# Designing a minibinder against a Spo0A C-terminal domain-containing protein

The target is a sporulation initiation factor Spo0A C-terminal domain-containing protein from Oscillospiraceae.

Target sequence: MIVMDYHAILLQLGITPNYKGYHQMLTALEIVEANPEALTMVTKWLYPAVAKRHQTNWKQVERNLRIAVRTAWGTNRDFLQKLSPLPVKKRPTVSQFISILWKTDT

Starting binder sequence: NDEEEEIERELDRLYQPIFAEALRRYRELAAAQGKKSLSRSTWRAVLISALRRHQPAVEALEAEAEQQ

Structure prediction before any mutation:
């Protein structure tokens, strides 16, 4: 199975390994790749699942992922727009951001 | 801050049915082709369709968030 190069996409958006959100976003994308329904239940499923993997709680995951999205929005809106199927007029929510990134290599 | 976090969490909750619709349609198309997964272009198409069907609600939500 070819894993999309989410590492390169996050780096292009300015989300680097020194952010907790870098690692947690990669975990979130892995979970969505395996179980896409997690995208529709972020507070009840996705964030708790990421939190378990990172030995933290779901509110910290939400906060770290939101910081990552804010960083992407502040760093490279043009690239984020290229990935998005529709105009991105405002900073996306975490679930919107993940929906934009899912399956980006196909 | 806590207020910004709650606003973004509420927006995520309101978008969740839209993503559920997009995912349901994606899976219906995959099943029709006997596949478990389809291309990103198919995902983008179903996501665009779901977002456009909810465009008035999305615009209302974004306007409400701006007022806060």
């Amino acid at each position: 199975m070819i894993v999309m190069d989410y590492h390169a996409i996050l780096l292009q958006l300015g989300i680097t390994p020194n952010y907790k959100g870098y690692h947690q976003m990669l975990t979130a994308l892995e979970i969505v790749e395996a179980n896409p329904e997690a995208l529709t239940m972020v507070t009840k499923w996705l964030y708790p699942a990421v939190a378990k993997r990172h030995q933290t709680n779901w509110k910290q995951v939400e906060r770290n992922l939101r910081i990552a999205v804010r960083t992407a929005w502040g760093t490279n809106r043009d690239f984020l727009q290229k990935l998005s199927p529709l105009p991105v007029k405002k900073r996306p929510t975490v679930s919107q951001f993940i929906s934009i990134l899912w399956k980006t290599d196909t | 801050n806590d207020e910004e976090e709650e606003i973004e969490r509420e927006l995520d909750r309101l978008y969740q049915p839209i993503f559920a619709e997009a995912l349901r349609r994606y899976r219906e198309l995959a099943a029709a082709q006997g596949k478990k997964s389809l291309s990103r272009s198919t995902w983008r198409a179903v996501l665009i369709s779901a977002l456009r069907r909810h465009q008035p609600a999305v615009e209302a939500l974004e306007a409400e968030a701006e007022q806060q």

Every structure and binding effect described here is predicted by computation rather than measured.

## L11Y+Y26W+R40N+W43L

The binder's L11 rests on target T93, Y26 grazes target W102 and K103, and R40 and W43 hydrogen-bond to the target's backbone while touching its K103 and W102, respectively. What does L11Y+Y26W+R40N+W43L do?

It is predicted to impair binding, and the starting design is kept. The mutant cannot be placed reliably on the target. Shortening R40 and W43 may cost their hydrogen bonds, but no single replacement can be blamed.

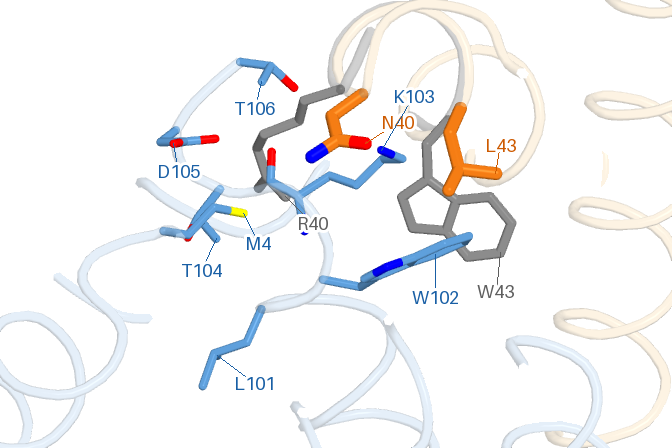
R40N+W43L overlaid on the earlier pose near target W102 and K103, with old side chains gray, new ones orange and target residues blue. These views use one predicted model apiece and draw its polar contacts as dashes; the text follows the consensus of the predictions, so the two can differ.

## E5D+Y15W+R40F

What follows from E5D+Y15W+R40F, where the binder's E5 pairs with target R63 and R66, Y15 hydrogen-bonds to target Q96, and R40 bonds to target backbone?

Predicted binding is improved, and all three replacements carry forward. D5 keeps both salt bridges, W15 spreads over target L86, S95, Q96 and S99, and F40 lies against target P85 and K103. The larger ring at 15, which also hydrogen-bonds to S99, may help by burying more surface.

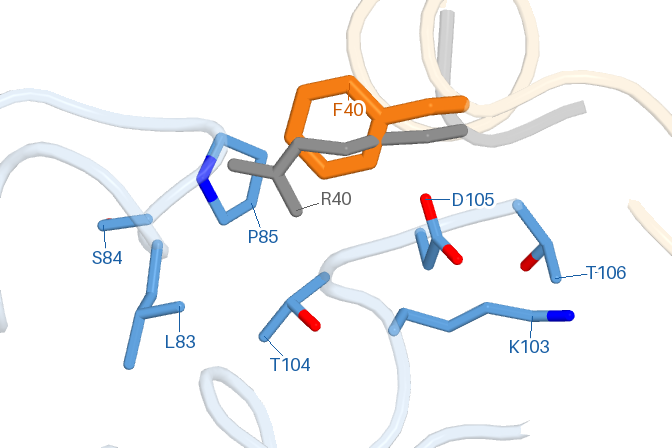
R40F near target P85 and K103, with the earlier binder overlaid on the mutant's pose.

## F40L+W43F+E64L

The binder's F40 touches target P85 and K103, W43 leans on target W102, and E64 has no steady partner. How does F40L+W43F+E64L fare?

The mutant is expected to be a much weaker binder and is dropped. Its position on the target is uncertain, though shrinking two neighboring aromatic side chains could loosen the second helix's packing.

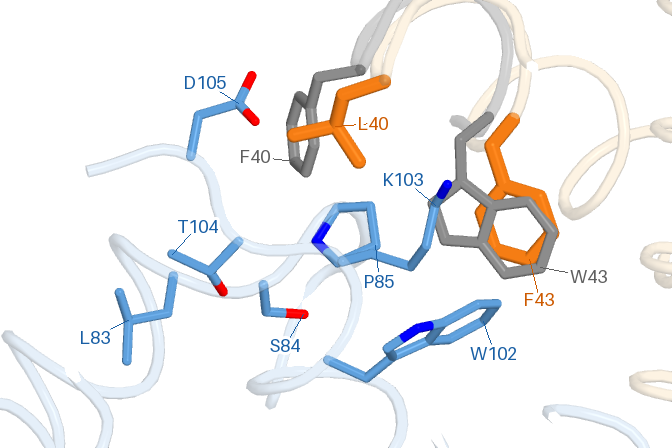
F40L+W43F beside target P85, W102 and K103.

## E10R+W43F+E64L

What about E10R+W43F+E64L, which changes the binder's tryptophan against target W102 and two glutamates without lasting target contacts?

This set is predicted to be severely damaging and is discarded. No dependable bound structure emerges to explain why. Removing two negative charges and adding a positive one might disturb the binder's own helices.

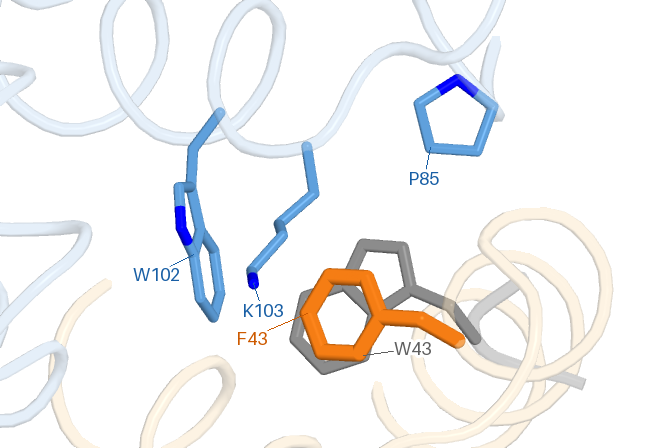
W43F with target P85, W102 and K103.

## W15F+R44Q+E66D

The binder's W15 covers target L86, S95, Q96 and S99, R44 contacts target P85, and E66 touches target K90. What is the effect of W15F+R44Q+E66D?

Predicted binding is sharply reduced, so none is kept. D66 forms a salt bridge with target K90, but Q44 loses a hydrogen bond to the backbone of target P85. F15, smaller and without a ring NH, neither reaches target L86 nor hydrogen-bonds to S99, which plausibly contributes.

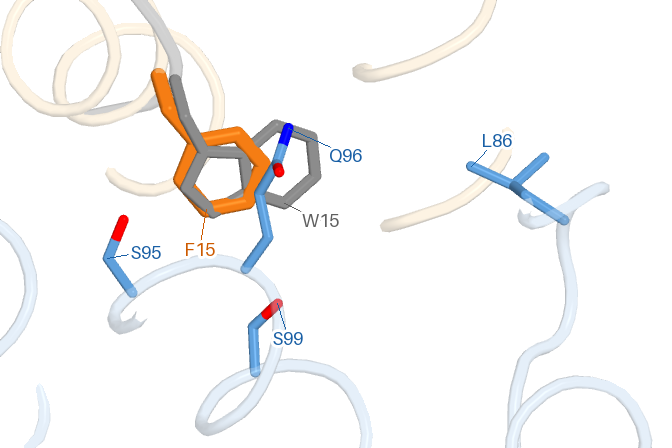
W15F among target L86, S95, Q96 and S99.

## R25E+L47Y+I48V+E66D

In the binder, R25 has no steady target contact, L47 lies on target P85 and L86, I48 skims that same leucine, and E66 meets target K90. How does R25E+L47Y+I48V+E66D compare?

It is predicted to be beneficial and becomes the best design so far. Y47 retains target P85, V48 settles against target L86, and D66 forms a salt bridge with target K90. Closer nonpolar packing and charge pairing may both contribute.

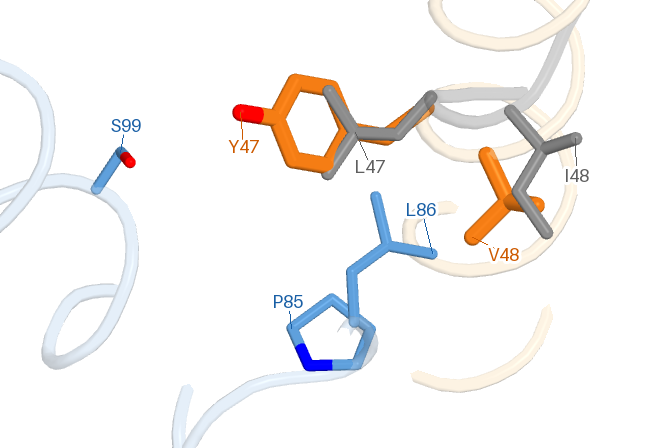
L47Y+I48V near target P85, L86 and S99.

## W43F

What happens when W43F alone alters the binder's ring against target W102?

The replacement is predicted to be neutral, and W43 stays. F43 touches the same target tryptophan, suggesting that a smaller aromatic ring suffices here. The earlier losses involving W43F may therefore reflect its companions or the different background.

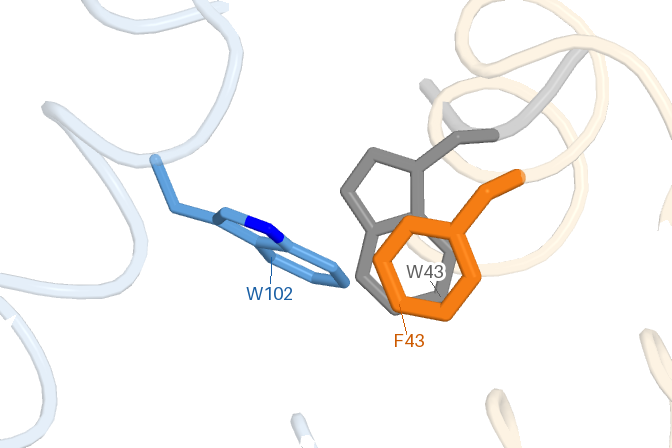
W43F next to target W102.

## D5E+W15F+V48I

The binder's D5 pairs with target R66 near the like-charged target E62, W15 touches target L39, S95, Q96 and S99, and V48 meets target L86. Where does D5E+W15F+V48I lead?

It is predicted to be strongly deleterious and is set aside, with no trustworthy placement to inspect. Two replacements restore starting residues, while W15F appears in a second large loss, implicating the smaller ring without isolating it.

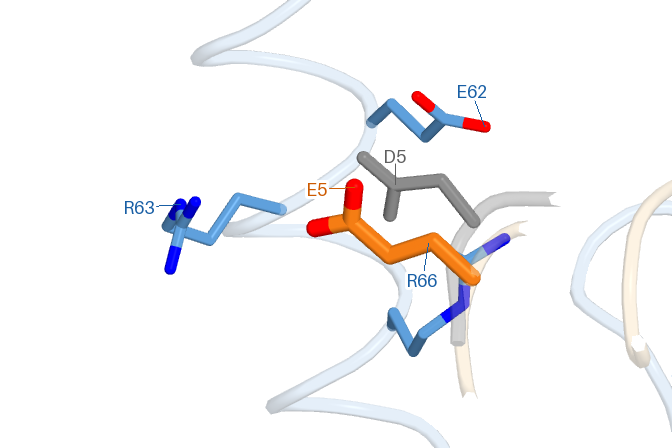
D5E with target E62, R63 and R66.

## D5E+W15F+E25P+F40R

What if the same binder contacts at 5 and 15 change through D5E+W15F+E25P+F40R, along with E25, which has no steady partner, and F40, which touches target K103 and D105?

A far weaker binder is expected, and the best design so far stands. The new contacts cannot be assigned reliably. Besides the smaller ring at 15, proline is a suspect because it interrupts backbone hydrogen bonding within a helix.

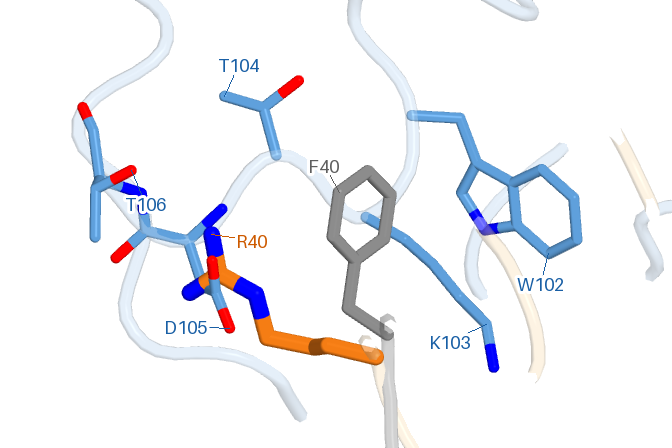
F40R overlaid on the earlier pose, alongside target W102 through T106.

## L51Y

The binder's L51 sits against target L86. What does L51Y do to the design?

Predicted binding is reduced, so leucine remains. Y51 still touches target L86, but the binder's W15 gains contact with that leucine and loses target L39, S95 and S99. The bulkier tyrosine may shift the packing across the interface.

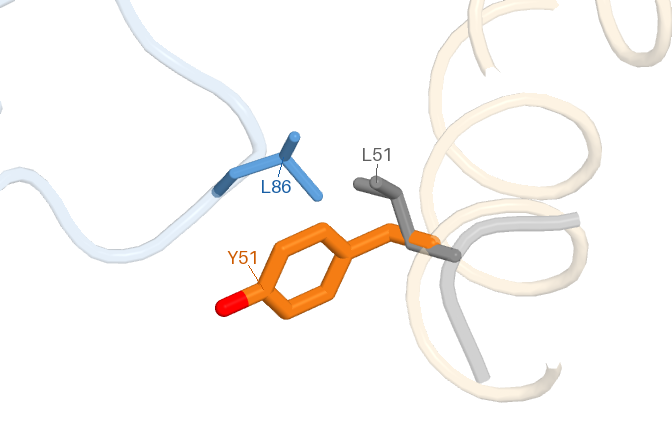
L51Y beside target L86.

## E64L

The binder's E64, in the third helix, makes no sustained contact with the target. How does E64L fare alone?

It is predicted to be advantageous and is carried forward. L64 has no steady target partner either, so direct contacts do not explain the gain. Leucine favors helices and removes a charge from an acidic stretch, which might steady the fold.

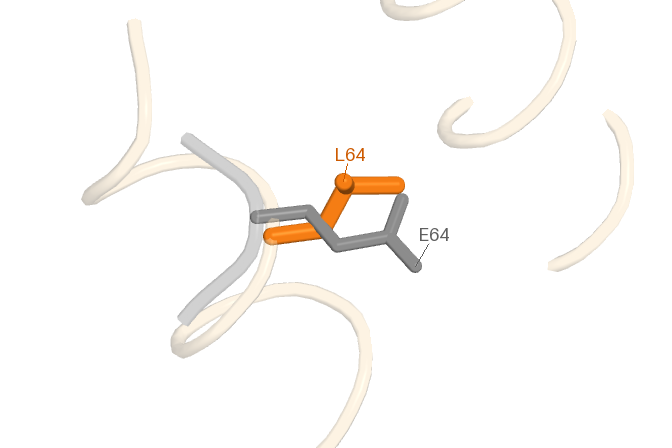
E64L, with no target residue near enough to draw.

## W43F+L51Y+E62Q

What comes of W43F+L51Y+E62Q, given that the binder's W43 and L51 touch target W102 and L86, respectively, while its E62 lacks a steady partner?

The combination is predicted to impair binding and is not adopted. F43 and Y51 keep those partners, and Q62 just brushes target K90. L51Y is a likely contributor, given its result alone.

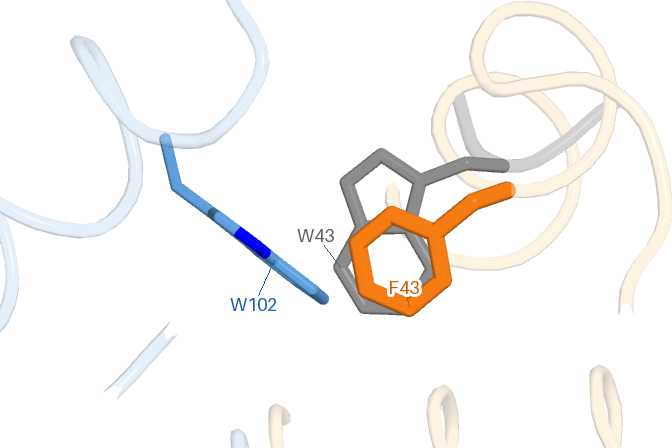
W43F alongside target W102.

## E3V+K35R+W43F

The binder's E3 and K35 have no regular target contacts, whereas W43 rests on target W102. What does E3V+K35R+W43F bring?

This mutant is expected to be a weaker binder and is left behind. V3 and R35 gain no partners and F43 keeps its own, but the binder's F19 loses target T40 and its Y47 loses target P85. The cause may be indirect, perhaps valine's poor fit to a helix.

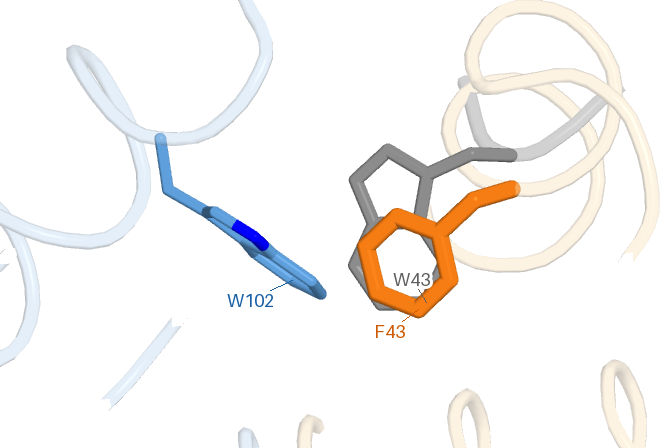
W43F and the target's W102.

## N1S+F40T+R44Q

The binder's N1 grazes target R63, F40 lies across target K103, T104 and D105, and R44 touches target P85. How does the design respond to N1S+F40T+R44Q?

These replacements are predicted to improve binding, and all are kept. S1 has no steady contact, T40 hydrogen-bonds to target T104 and D105, and Q44 keeps P85 while bonding to the backbone of target L83. The binder's Y26 and L38 also gain hydrogen bonds to T104. This polar network probably suits the target's polar tail, though no replacement is tested separately.

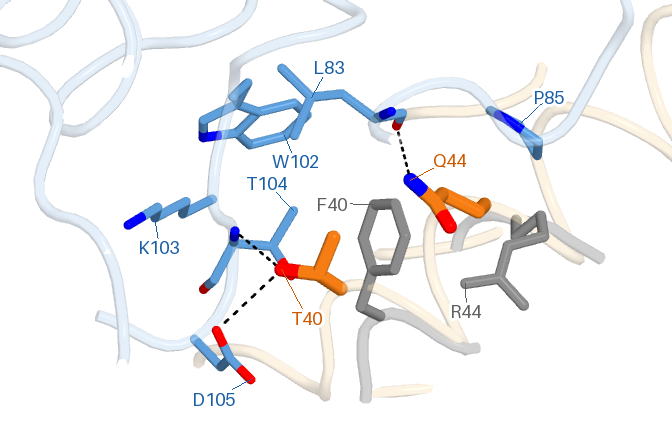
F40T+R44Q near target L83, P85, T104 and D105.

## L38M

The binder's loop residue L38 hydrogen-bonds through its backbone to target T104. What does L38M do?

Predicted binding is essentially unchanged, and L38 is retained. M38 makes the same bond, presumably because a backbone interaction depends little on which of these similar side chains is attached.

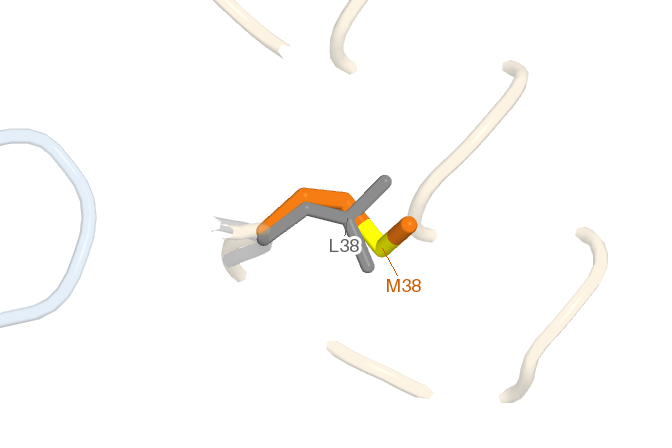
L38M, with no target residue within drawing distance.

## F19H+L51F+L61Y

The binder's F19 nestles among target L39, T40, S99 and W102, L51 meets target L86, and L61 skims target Q96. What results from F19H+L51F+L61Y?

The mutant is predicted to be highly deleterious and is rejected. F51 keeps target L86, and Y61 has no steady partner. H19 touches target S95 and hydrogen-bonds to S99 but gives up L39, T40 and W102, suggesting that a polar ring is a poor substitute in this largely nonpolar patch.

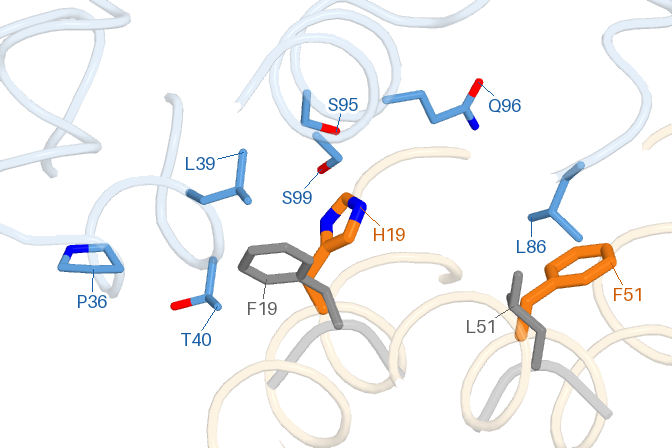
F19H+L51F with target L39, T40, L86, S95 and S99.

## D12E+A20T+Y26H

How does D12E+A20T+Y26H turn out, when the binder's D12 hydrogen-bonds to target T93 and S95, A20 lightly contacts target T40, and Y26 both bonds to and leans on target T104?

Predicted binding is greatly reduced, so the replacements are dropped. E12 keeps both partners and T20 still grazes target T40, but H26 hardly reaches target T104. Losing the tyrosine's hydrogen bond may matter, as may accommodating a longer acid at 12.

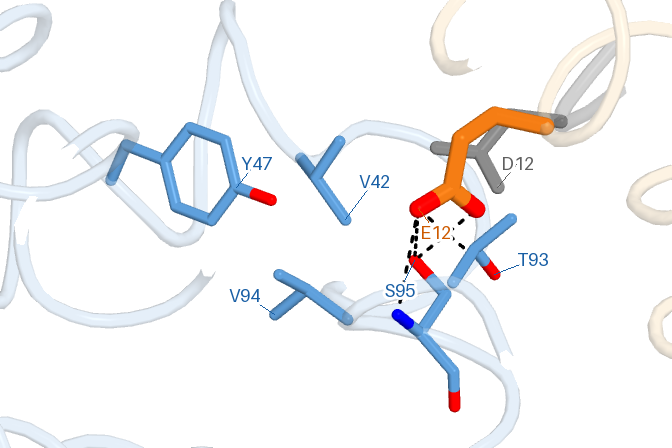
D12E near target T93, V94 and S95.

## T40Q

The binder's T40 hydrogen-bonds to target T104 and D105. What is the effect of T40Q?

It is predicted to be tolerated without clear gain, so threonine stays. Q40 bonds to target W102, T104 and D105, while the binder's L38 and S39 lose their backbone bonds to T104. The gains and losses appear to cancel.

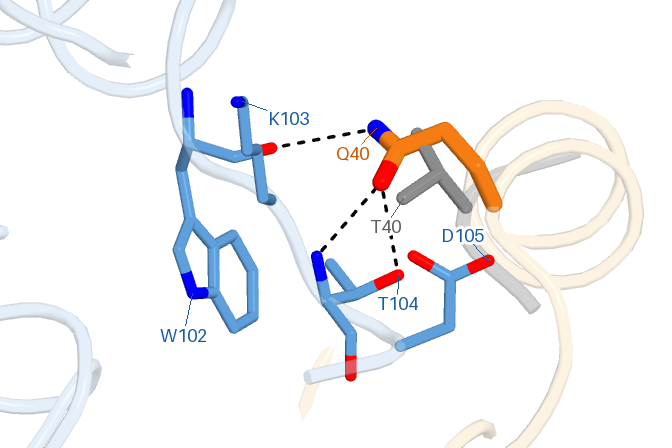
T40Q beside target W102, K103, T104 and D105.

## What does this target want from a binder?

The best design overall carries N1S+E5D+Y15W+R25E+R40T+R44Q+L47Y+I48V+E64L+E66D. It is expected to be a much stronger binder than the starting design, and its interface is modelled with confidence.

Final binder sequence: SDEEDEIERELDRLWQPIFAEALREYRELAAAQGKKSLSTSTWQAVYVSALRRHQPAVEALEALADQQ

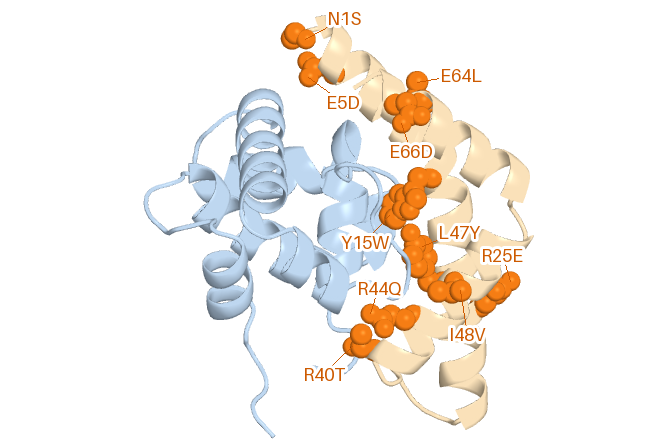
The whole final complex, with the target pale blue, the binder pale orange and side chains that differ from the start as orange spheres.

The predictions favor an aromatic center on the binder's first helix: W15 against target S95, Q96 and S99, and F19 against target L39, T40 and W102. Charged binder residues flank it, with E4 pairing with target R70, D5 and E8 with target R66, R9 with target E62, and R27 with target E37. The binder's D12 hydrogen-bonds to target T93 and S95.

At the target's T104 and D105, they favor hydrogen bonds from the binder's Y26, its loop backbone, and threonine or glutamine at 40. Further along the binder, an aromatic ring at 43 meets target W102, Q44 reaches the backbone of target L83, aliphatic V48 and L51 cover target L86, and D66 pairs with target K90. Leucine is preferred to glutamate at 64 despite lacking steady target contact.

The clearest thing to avoid is tyrosine at binder position 51, which reduces predicted binding on its own. W15F, F19H, E25P, D12E and Y26H also warrant caution, although their large predicted losses arise only in combinations. W43F is tolerated alone, but every combination containing it is predicted to impair binding, making tryptophan the safer choice.